Substitutions in a minibinder against a halobacterial protein

The target is the Halobacterial output domain-containing protein from Halobacteria.

Target sequence: MSELQVDLRAAFEDEGYDVDDVTVNRDQVRIVLLAEGESASDLEAVTYGVVDEDDVLTMNVTTESVDGQGLSTVVTFRHRG

Starting binder: ESEKEKAERAARRFSEATGVEVAEVYTAEEALEIVKDVSLLPPEDREIFLKYRDRVRELIEKVLREGVLSALLFWKEGGKWRLAIRQYSAN

Here is the predicted structure of the unmutated complex.
Amino acid sequence: MSELQVDLRAAFEDEGYDVDDVTVNRDQVRIVLLAEGESASDLEAVTYGVVDEDDVLTMNVTTESVDGQGLSTVVTFRHRG
Amino acid sequence: ESEKEKAERAARRFSEATGVEVAEVYTAEEALEIVKDVSLLPPEDREIFLKYRDRVRELIEKVLREGVLSALLFWKEGGKWRLAIRQYSAN
Repeated sequence: MSELQVDLRAAFEDEGYDVDDVTVNRDQVRIVLLAEGESASDLEAVTYGVVDEDDVLTMNVTTESVDGQGLSTVVTFRHRG
Repeated sequence: ESEKEKAERAARRFSEATGVEVAEVYTAEEALEIVKDVSLLPPEDREIFLKYRDRVRELIEKVLREGVLSALLFWKEGGKWRLAIRQYSAN
């Protein structure tokens, strides 16, 4: 588990979110929360507490179908460097 | 720029972040119409949509009430259809 994965999980858990998974594949980061309909701005703020906004490309917040879980809130972005 | 064009740009940004190819994009207002009449979807999207219809309705109603820009996205991944509601900024 990378330092980024540990830091992101901790940040979301510290804010009270139930984190199902944090994955990093090359520069793609995906954070899955066991919750529906969370505010994109709130989740973006948590993320930017861990990573520099200047290093984040293509930030997305979705509520999506996830195998075995129903609908979950997902934060995805590409991380430079 | 139209609301549909904004939703399409949001879908492209989702594809860039995730690596998936989005098959269908709908605005939040179009999604409300689809909640009322599922036949507005292509047949291949209906099964996954009906599974989550009530939850999709609740979220779409919420984002419209709050003035949050959102799009309903469909894609196929690993032989299965998926859906998501993406919140985005006007930029």

All structures and binding changes here are computed predictions, not experimental observations.

1. Q: Is F14G/R86A a good or a bad idea for binding? A: A bad idea; predicted binding drops far below the baseline, which for now is the starting binder. In the baseline, binder F14 on helix 1 and R86 on strand 3 both lie against target N60 and T62, and R86 hydrogen-bonds to N60 and the M59 backbone. The variant has no reliable placement on the target. Removing both large side chains probably leaves this patch uncovered.

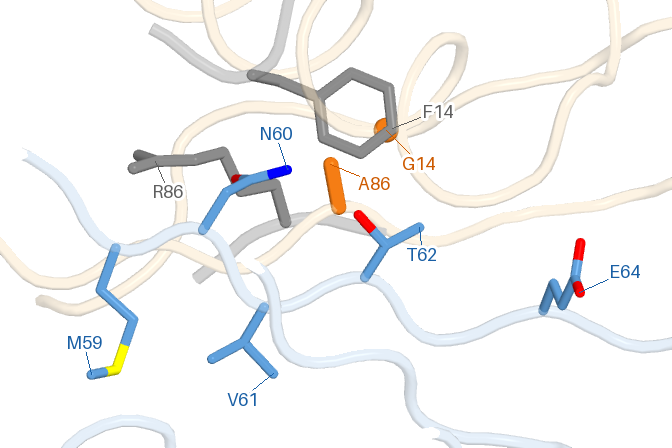
F14G/R86A near target M59, N60, T62 and E64, with old side chains in gray, new ones in orange and target residues in blue. Throughout, dashed lines are the polar contacts of just the one model drawn; the discussion ignores those that don't recur across predictions.

2. Q: With E16P/Y52F, does the binder hold the target any differently? A: Yes, its predicted hold is much weaker, and the baseline stays. Binder E16 touches target T58 and makes a backbone hydrogen bond to R78, while Y52 on helix 3 rests on target S65, G70 and L71. The new contacts are uncertain. Proline may distort helix 1, but the loss of the tyrosine hydroxyl could also matter.

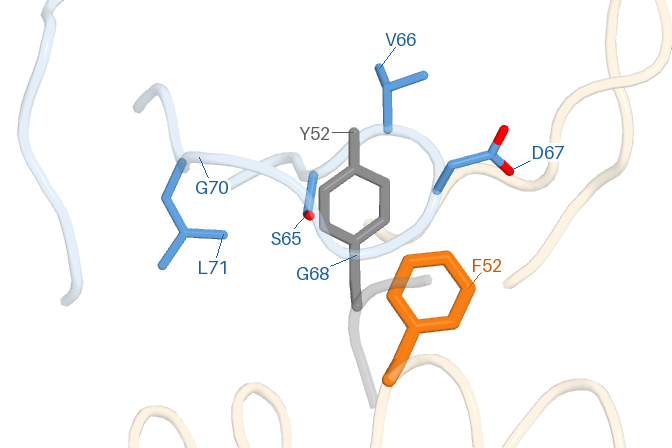
Y52F beside target S65, G70 and L71.

3. Q: Relative to the baseline, is A17S/Q87E a tighter or a looser binder? A: Looser in the prediction, with no dependable pose, so it is dropped. Binder A17 sits against target T58 and T76, and Q87 hydrogen-bonds to the backbone of target E38 and A40. Serine adds polarity to a close contact. Glutamate cannot donate hydrogen bonds as glutamine does, and its charge may be unwelcome on this acidic target.

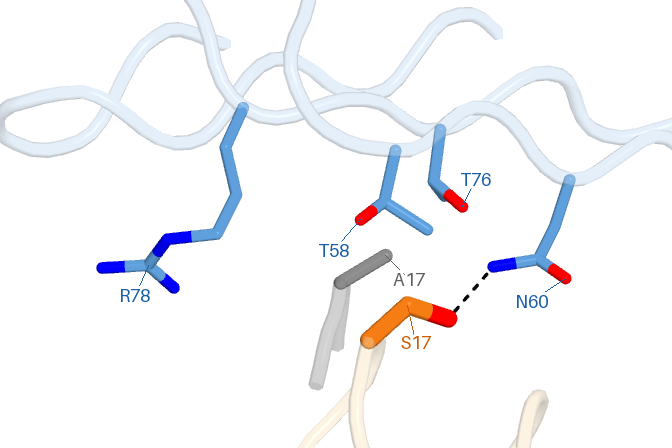
A17S beside target T58, N60, T76 and R78.

4. Q: R55I/I85L: good idea or bad? A: Bad; computed affinity falls sharply, and the baseline stands. Binder R55 on helix 3 leans on target L71, and I85 pairs its backbone with target T63. No convincing complex emerges. Isoleucine lacks arginine's reach and charge, and leucine favors strands less than isoleucine does, so either change could be responsible.

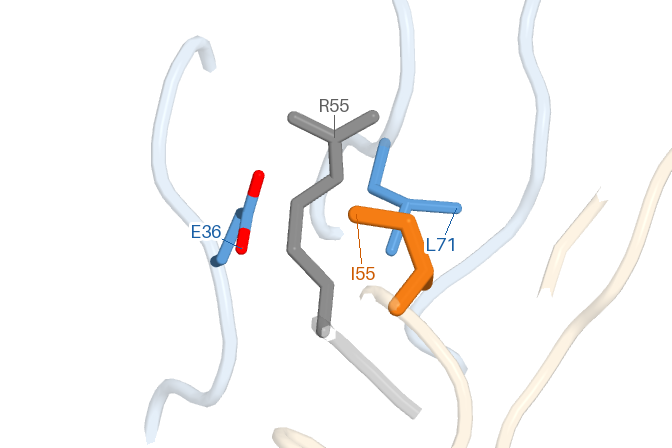
R55I near target E36 and L71, with the variant laid onto the earlier design's pose.

5. Q: Does swapping in G19A/L59I change the binder's hold? A: Not really; predicted binding is about the same, and the baseline is retained. In a binder loop, G19 only grazes target Q28, and A19 makes no lasting contact. On binder helix 3, I59 meets target G37 and T63 just as L59 does, suggesting that either hydrophobic shape fits. Elsewhere, binder E16 loses target T58 and R78, and binder A84 loses target T62, at little apparent cost.

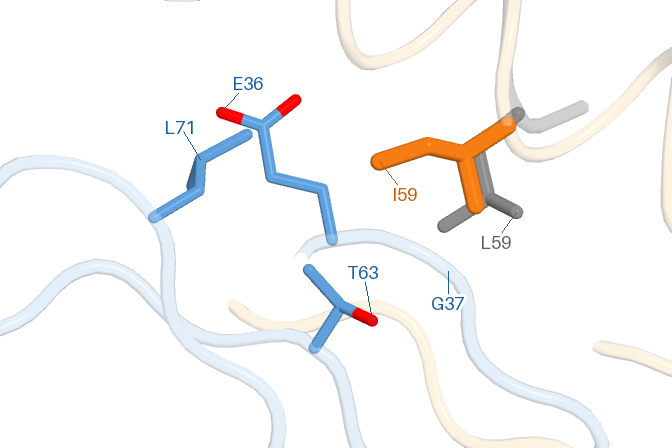
L59I beside target G37, T63 and L71.

6. Q: Is Y52T/R55Y tighter or looser than the baseline? A: Far looser by prediction, so neither substitution is kept. Binder Y52 and R55 share target L71, with Y52 also covering S65 and G70. The variant's position on the target is unresolved. Threonine is probably too short to replace the ring, and a tyrosine one helical turn away may not compensate.

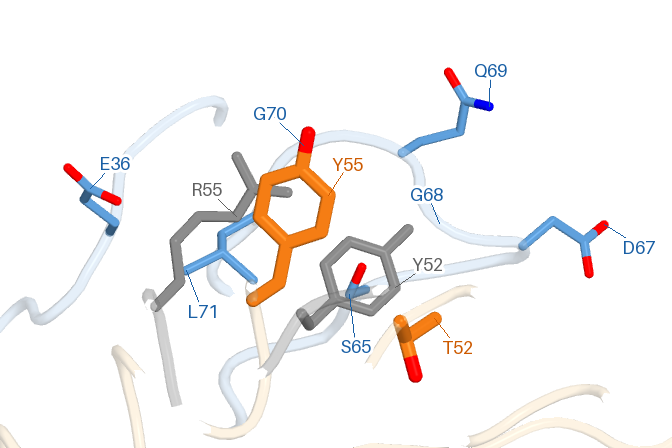
Y52T/R55Y near target E36, S65, G70 and L71.

7. Q: Is A10Q/A84H a good move for binding? A: No; modelled binding drops steeply, and the baseline stays. Binder A10 on helix 1 just brushes target N60, while A84 on strand 3 nestles against target T62 and E64. Both replacements are larger and more polar. Histidine could crowd the paired strands, though without a trustworthy pose this remains an inference.

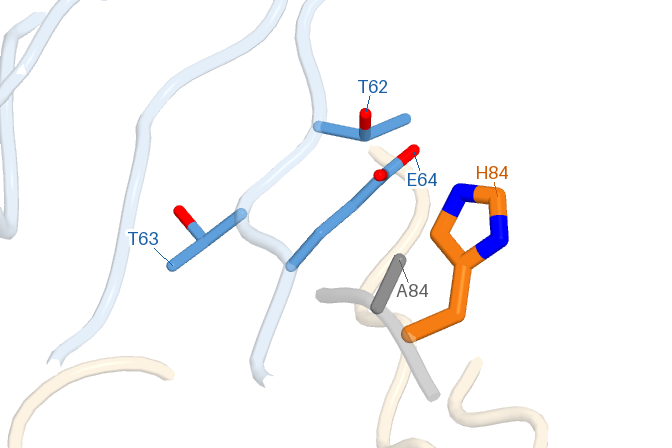
A84H beside target T62, T63 and E64.

8. Q: Does the binder grip differently with F14L/Y52I? A: Yes, it is expected to lose hold, and the variant is set aside. The binder gives up the rings that cover target N60 and T62 at position 14, and target S65, G70 and L71 at position 52. No clear binding arrangement replaces the old one. The new side chains are hydrophobic, so the missing feature may be a ring's broad, flat face.

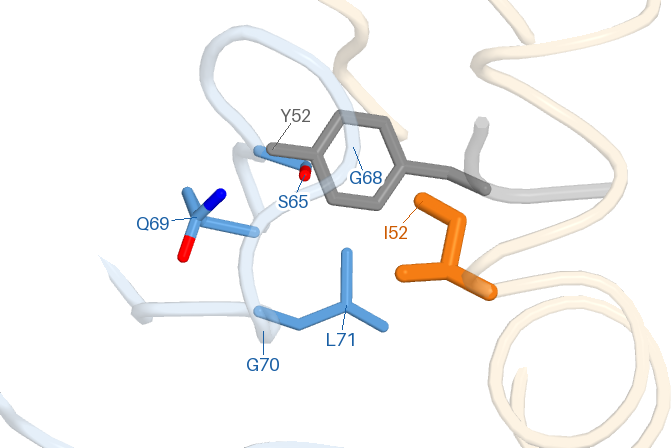
Y52I beside target S65, G70 and L71.

9. Q: Against the baseline, is I85V/R86Y tighter or looser? A: Tighter, as predicted, and it becomes the new baseline. Binder V85 keeps the backbone pairing with target T63. Y86, like the arginine, hydrogen-bonds to target N60 and lies across N60 and T62, but the bond to the M59 backbone disappears. Binder F14 also loses target N60, and binder A17 loses its bond to target Q28. The contacts alone do not explain the gain, although a stiffer ring may cover this patch more efficiently.

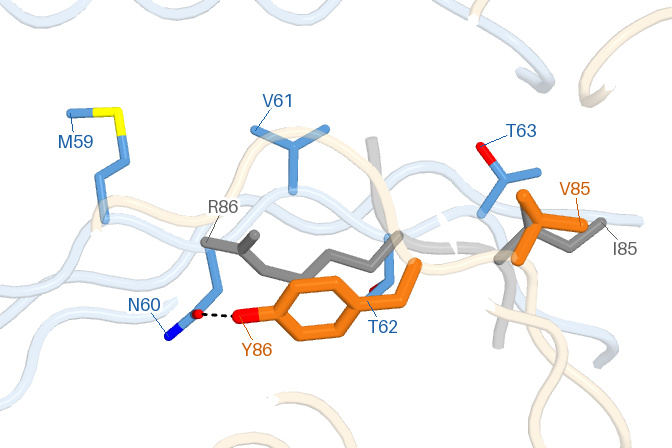
I85V/R86Y beside target M59, N60, T62 and T63.

10. Q: I60V/S89P: a good or a bad idea? A: Good; predicted affinity rises, and both substitutions are carried forward. Binder position 60 on helix 3 has no persistent target contact before or after. At the end of strand 3, binder S89 skims target M59 and N60, whereas P89 skims A40. Relative to the baseline, binder A17 gains contact with target T58 and T76, and binder Q87 with target T62. The benefit may be indirect, perhaps from proline restraining the strand's end.

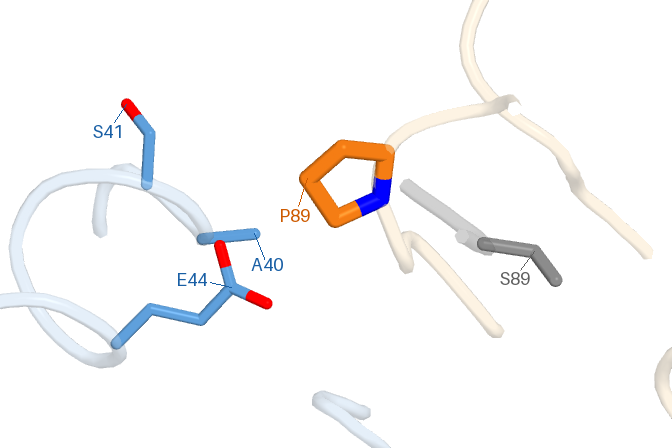
S89P near target A40, S41 and E44, with the old binder laid onto the new pose.

11. Q: If we swap in V85A/Y88H, does the hold change? A: Yes, the computed hold is far weaker, so the baseline remains. Binder A85 still pairs with target T63. Binder Y88 hydrogen-bonds to target E44 and lies against E44, M59 and N60; H88 loses E44, touching N60 and bonding to the M59 backbone instead. Binder Q87 also loses target T62. Histidine's shorter reach is a plausible cause, though alanine may weaken the strand as well.

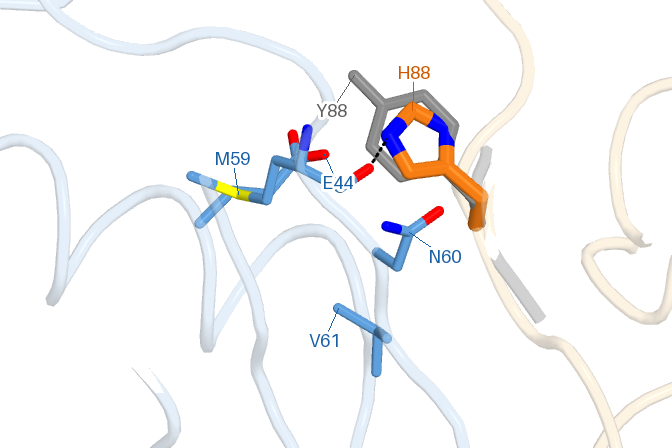
Y88H beside target E44, M59, N60 and V61.

12. Q: Is F14Y/A90P a tighter or a looser binder than the baseline? A: Tighter in the model, making this the new baseline. Binder F14 touches target T62 and E64; Y14 keeps T62 and hydrogen-bonds to E64, whose carboxylate suits a hydroxyl donor. In the binder's terminal loop, P90 rests on target S41, where A90 has no stable contact. Binder K62 also gains a hydrogen bond to the target G37 backbone. Either substitution, or both, could supply the gain.

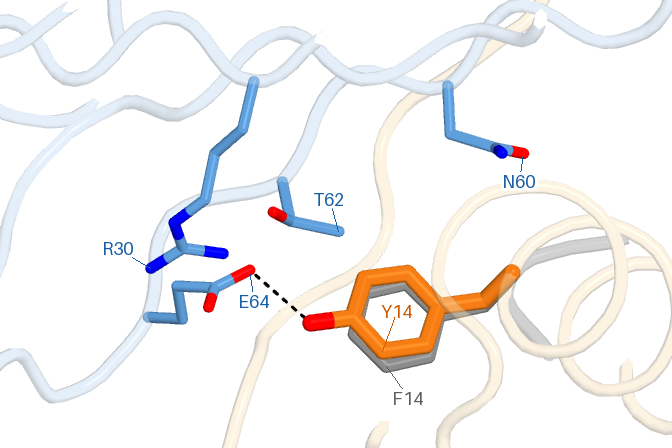
F14Y beside target R30, N60, T62 and E64.

13. Q: Is V85T/Q87T good or bad for binding? A: Bad; expected binding falls a long way, and the baseline stays. Binder V85 and Q87 pair with the backbones of target T63 and V61, and Q87 also hydrogen-bonds to T63 and the E38 backbone. The variant cannot be placed with confidence. Threonine suits strands, but it probably lacks the reach needed at binder position 87 and makes position 85 more polar.

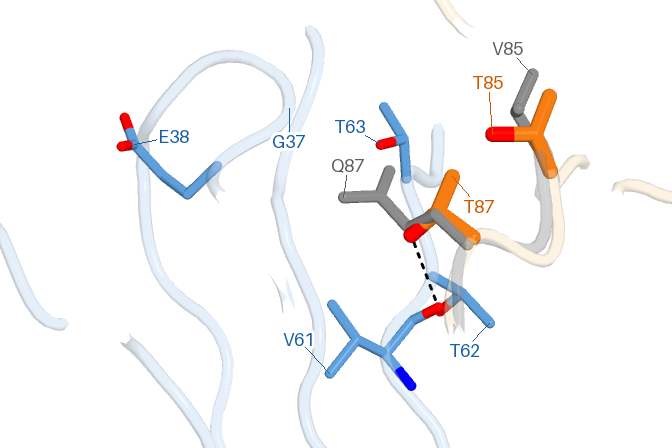
V85T/Q87T near target E38, V61, T62 and T63.

14. Q: Does Y14R/V85Q alter how the binder holds on? A: Yes, it loses much of its predicted hold and is not kept. Binder Y14 contacts target T62 and E64, while V85 pairs with target T63. The resulting pose is uncertain. Arginine might attract E64, but it replaces a ring and brings positive charge near target R30. Glutamine, meanwhile, removes a branched hydrophobic side chain from the binder's strand.

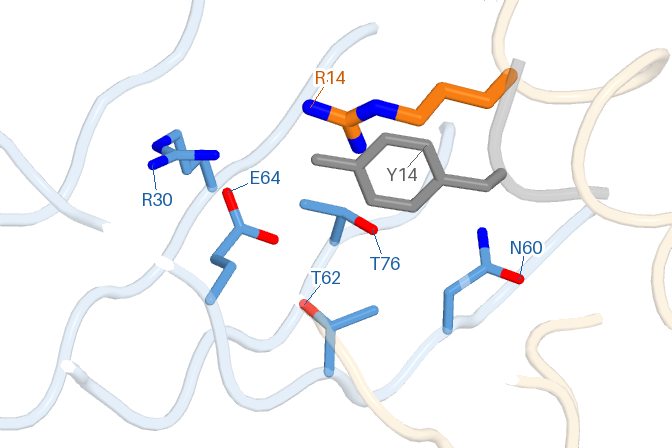
Y14R near target R30, T62 and E64, with the variant laid onto the earlier design's pose.

15. Q: Tighter or looser than the baseline with L83Q/Y88I? A: Much looser by prediction, so the baseline stands. The pose shifts: binder L83 pairs its backbone with target S65, but Q83 pairs with D67. Binder I88 retains none of the tyrosine's contacts with target E44, M59, N60 and V61. On helix 1, binder R13 loses target T58 and N60, and binder Y14 loses its bond to target E64. Together, the substitutions seem to let the strands slip out of register.

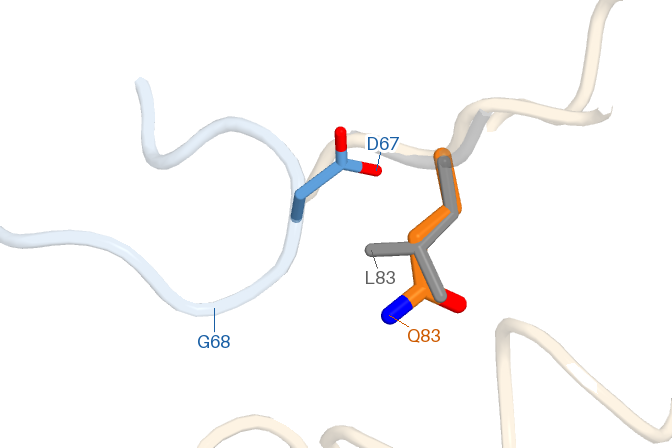
L83Q near target D67 and G68, with the old binder laid onto the new pose.

16. Q: Y14F/Q87H: good idea or bad idea? A: Bad; predicted binding drops, and the baseline is unchanged. Binder F14 still touches target T62 and E64 but cannot make the tyrosine's hydrogen bond. Binder H87 keeps glutamine's contacts with target V61, T62 and T63, while trading the bond to the E38 backbone for one to the T63 backbone. Either lost bond could contribute to the decline.

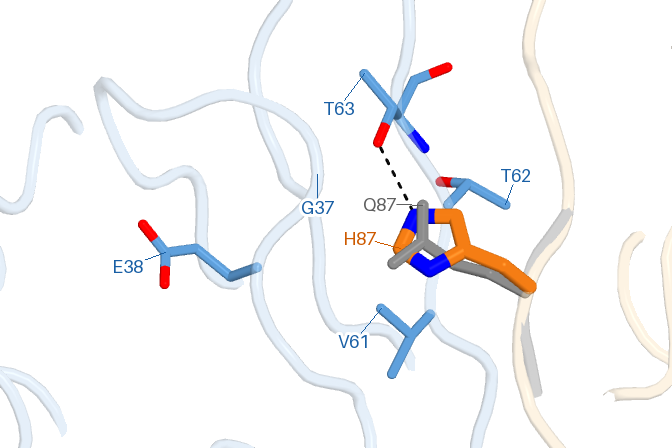
Q87H beside target E38, V61, T62 and T63.

The best design overall is variant 12, which carries F14Y/I60V/I85V/R86Y/S89P/A90P. It has a confidently modelled interface and is predicted to bind far better than the starting binder.

Final binder: ESEKEKAERAARRYSEATGVEVAEVYTAEEALEIVKDVSLLPPEDREIFLKYRDRVRELVEKVLREGVLSALLFWKEGGKWRLAVYQYPPN

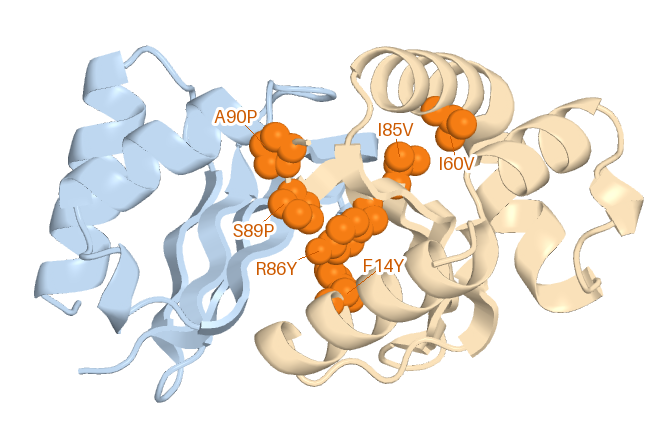
The whole final complex, with the target in pale blue, the binder in pale orange and side chains that differ from the start as orange spheres.

What does this target want from a binder? The predictions favor a strand whose positions 83, 85 and 87 pair with the backbones of target S65, T63 and V61. Along that binder strand, they favor leucine at 83, a small side chain at 84, valine or isoleucine at 85, and glutamine at 87 to reach the target E38 backbone. Tyrosines at binder 86 and 88 combine broad contact with hydrogen bonds to target N60 and E44, and prolines at 89 and 90 accompany predicted gains.

On the binder's helices, the predictions favor tyrosine at 14 for target T62 and E64, alanine at 17 against target T58 and T76, and tyrosine at 52 over target S65, G70 and L71. Positive side chains suit the acidic surface: binder R55 forms a salt bridge with target E36, as does binder K80, on the strand, with target D67.

The predictions argue against removing the binder's interface rings, putting proline within helix 1, enlarging position 84, making position 85 polar, or placing a short or acidic side chain at 87. Because every variant changes two residues, these single-position preferences remain inferences.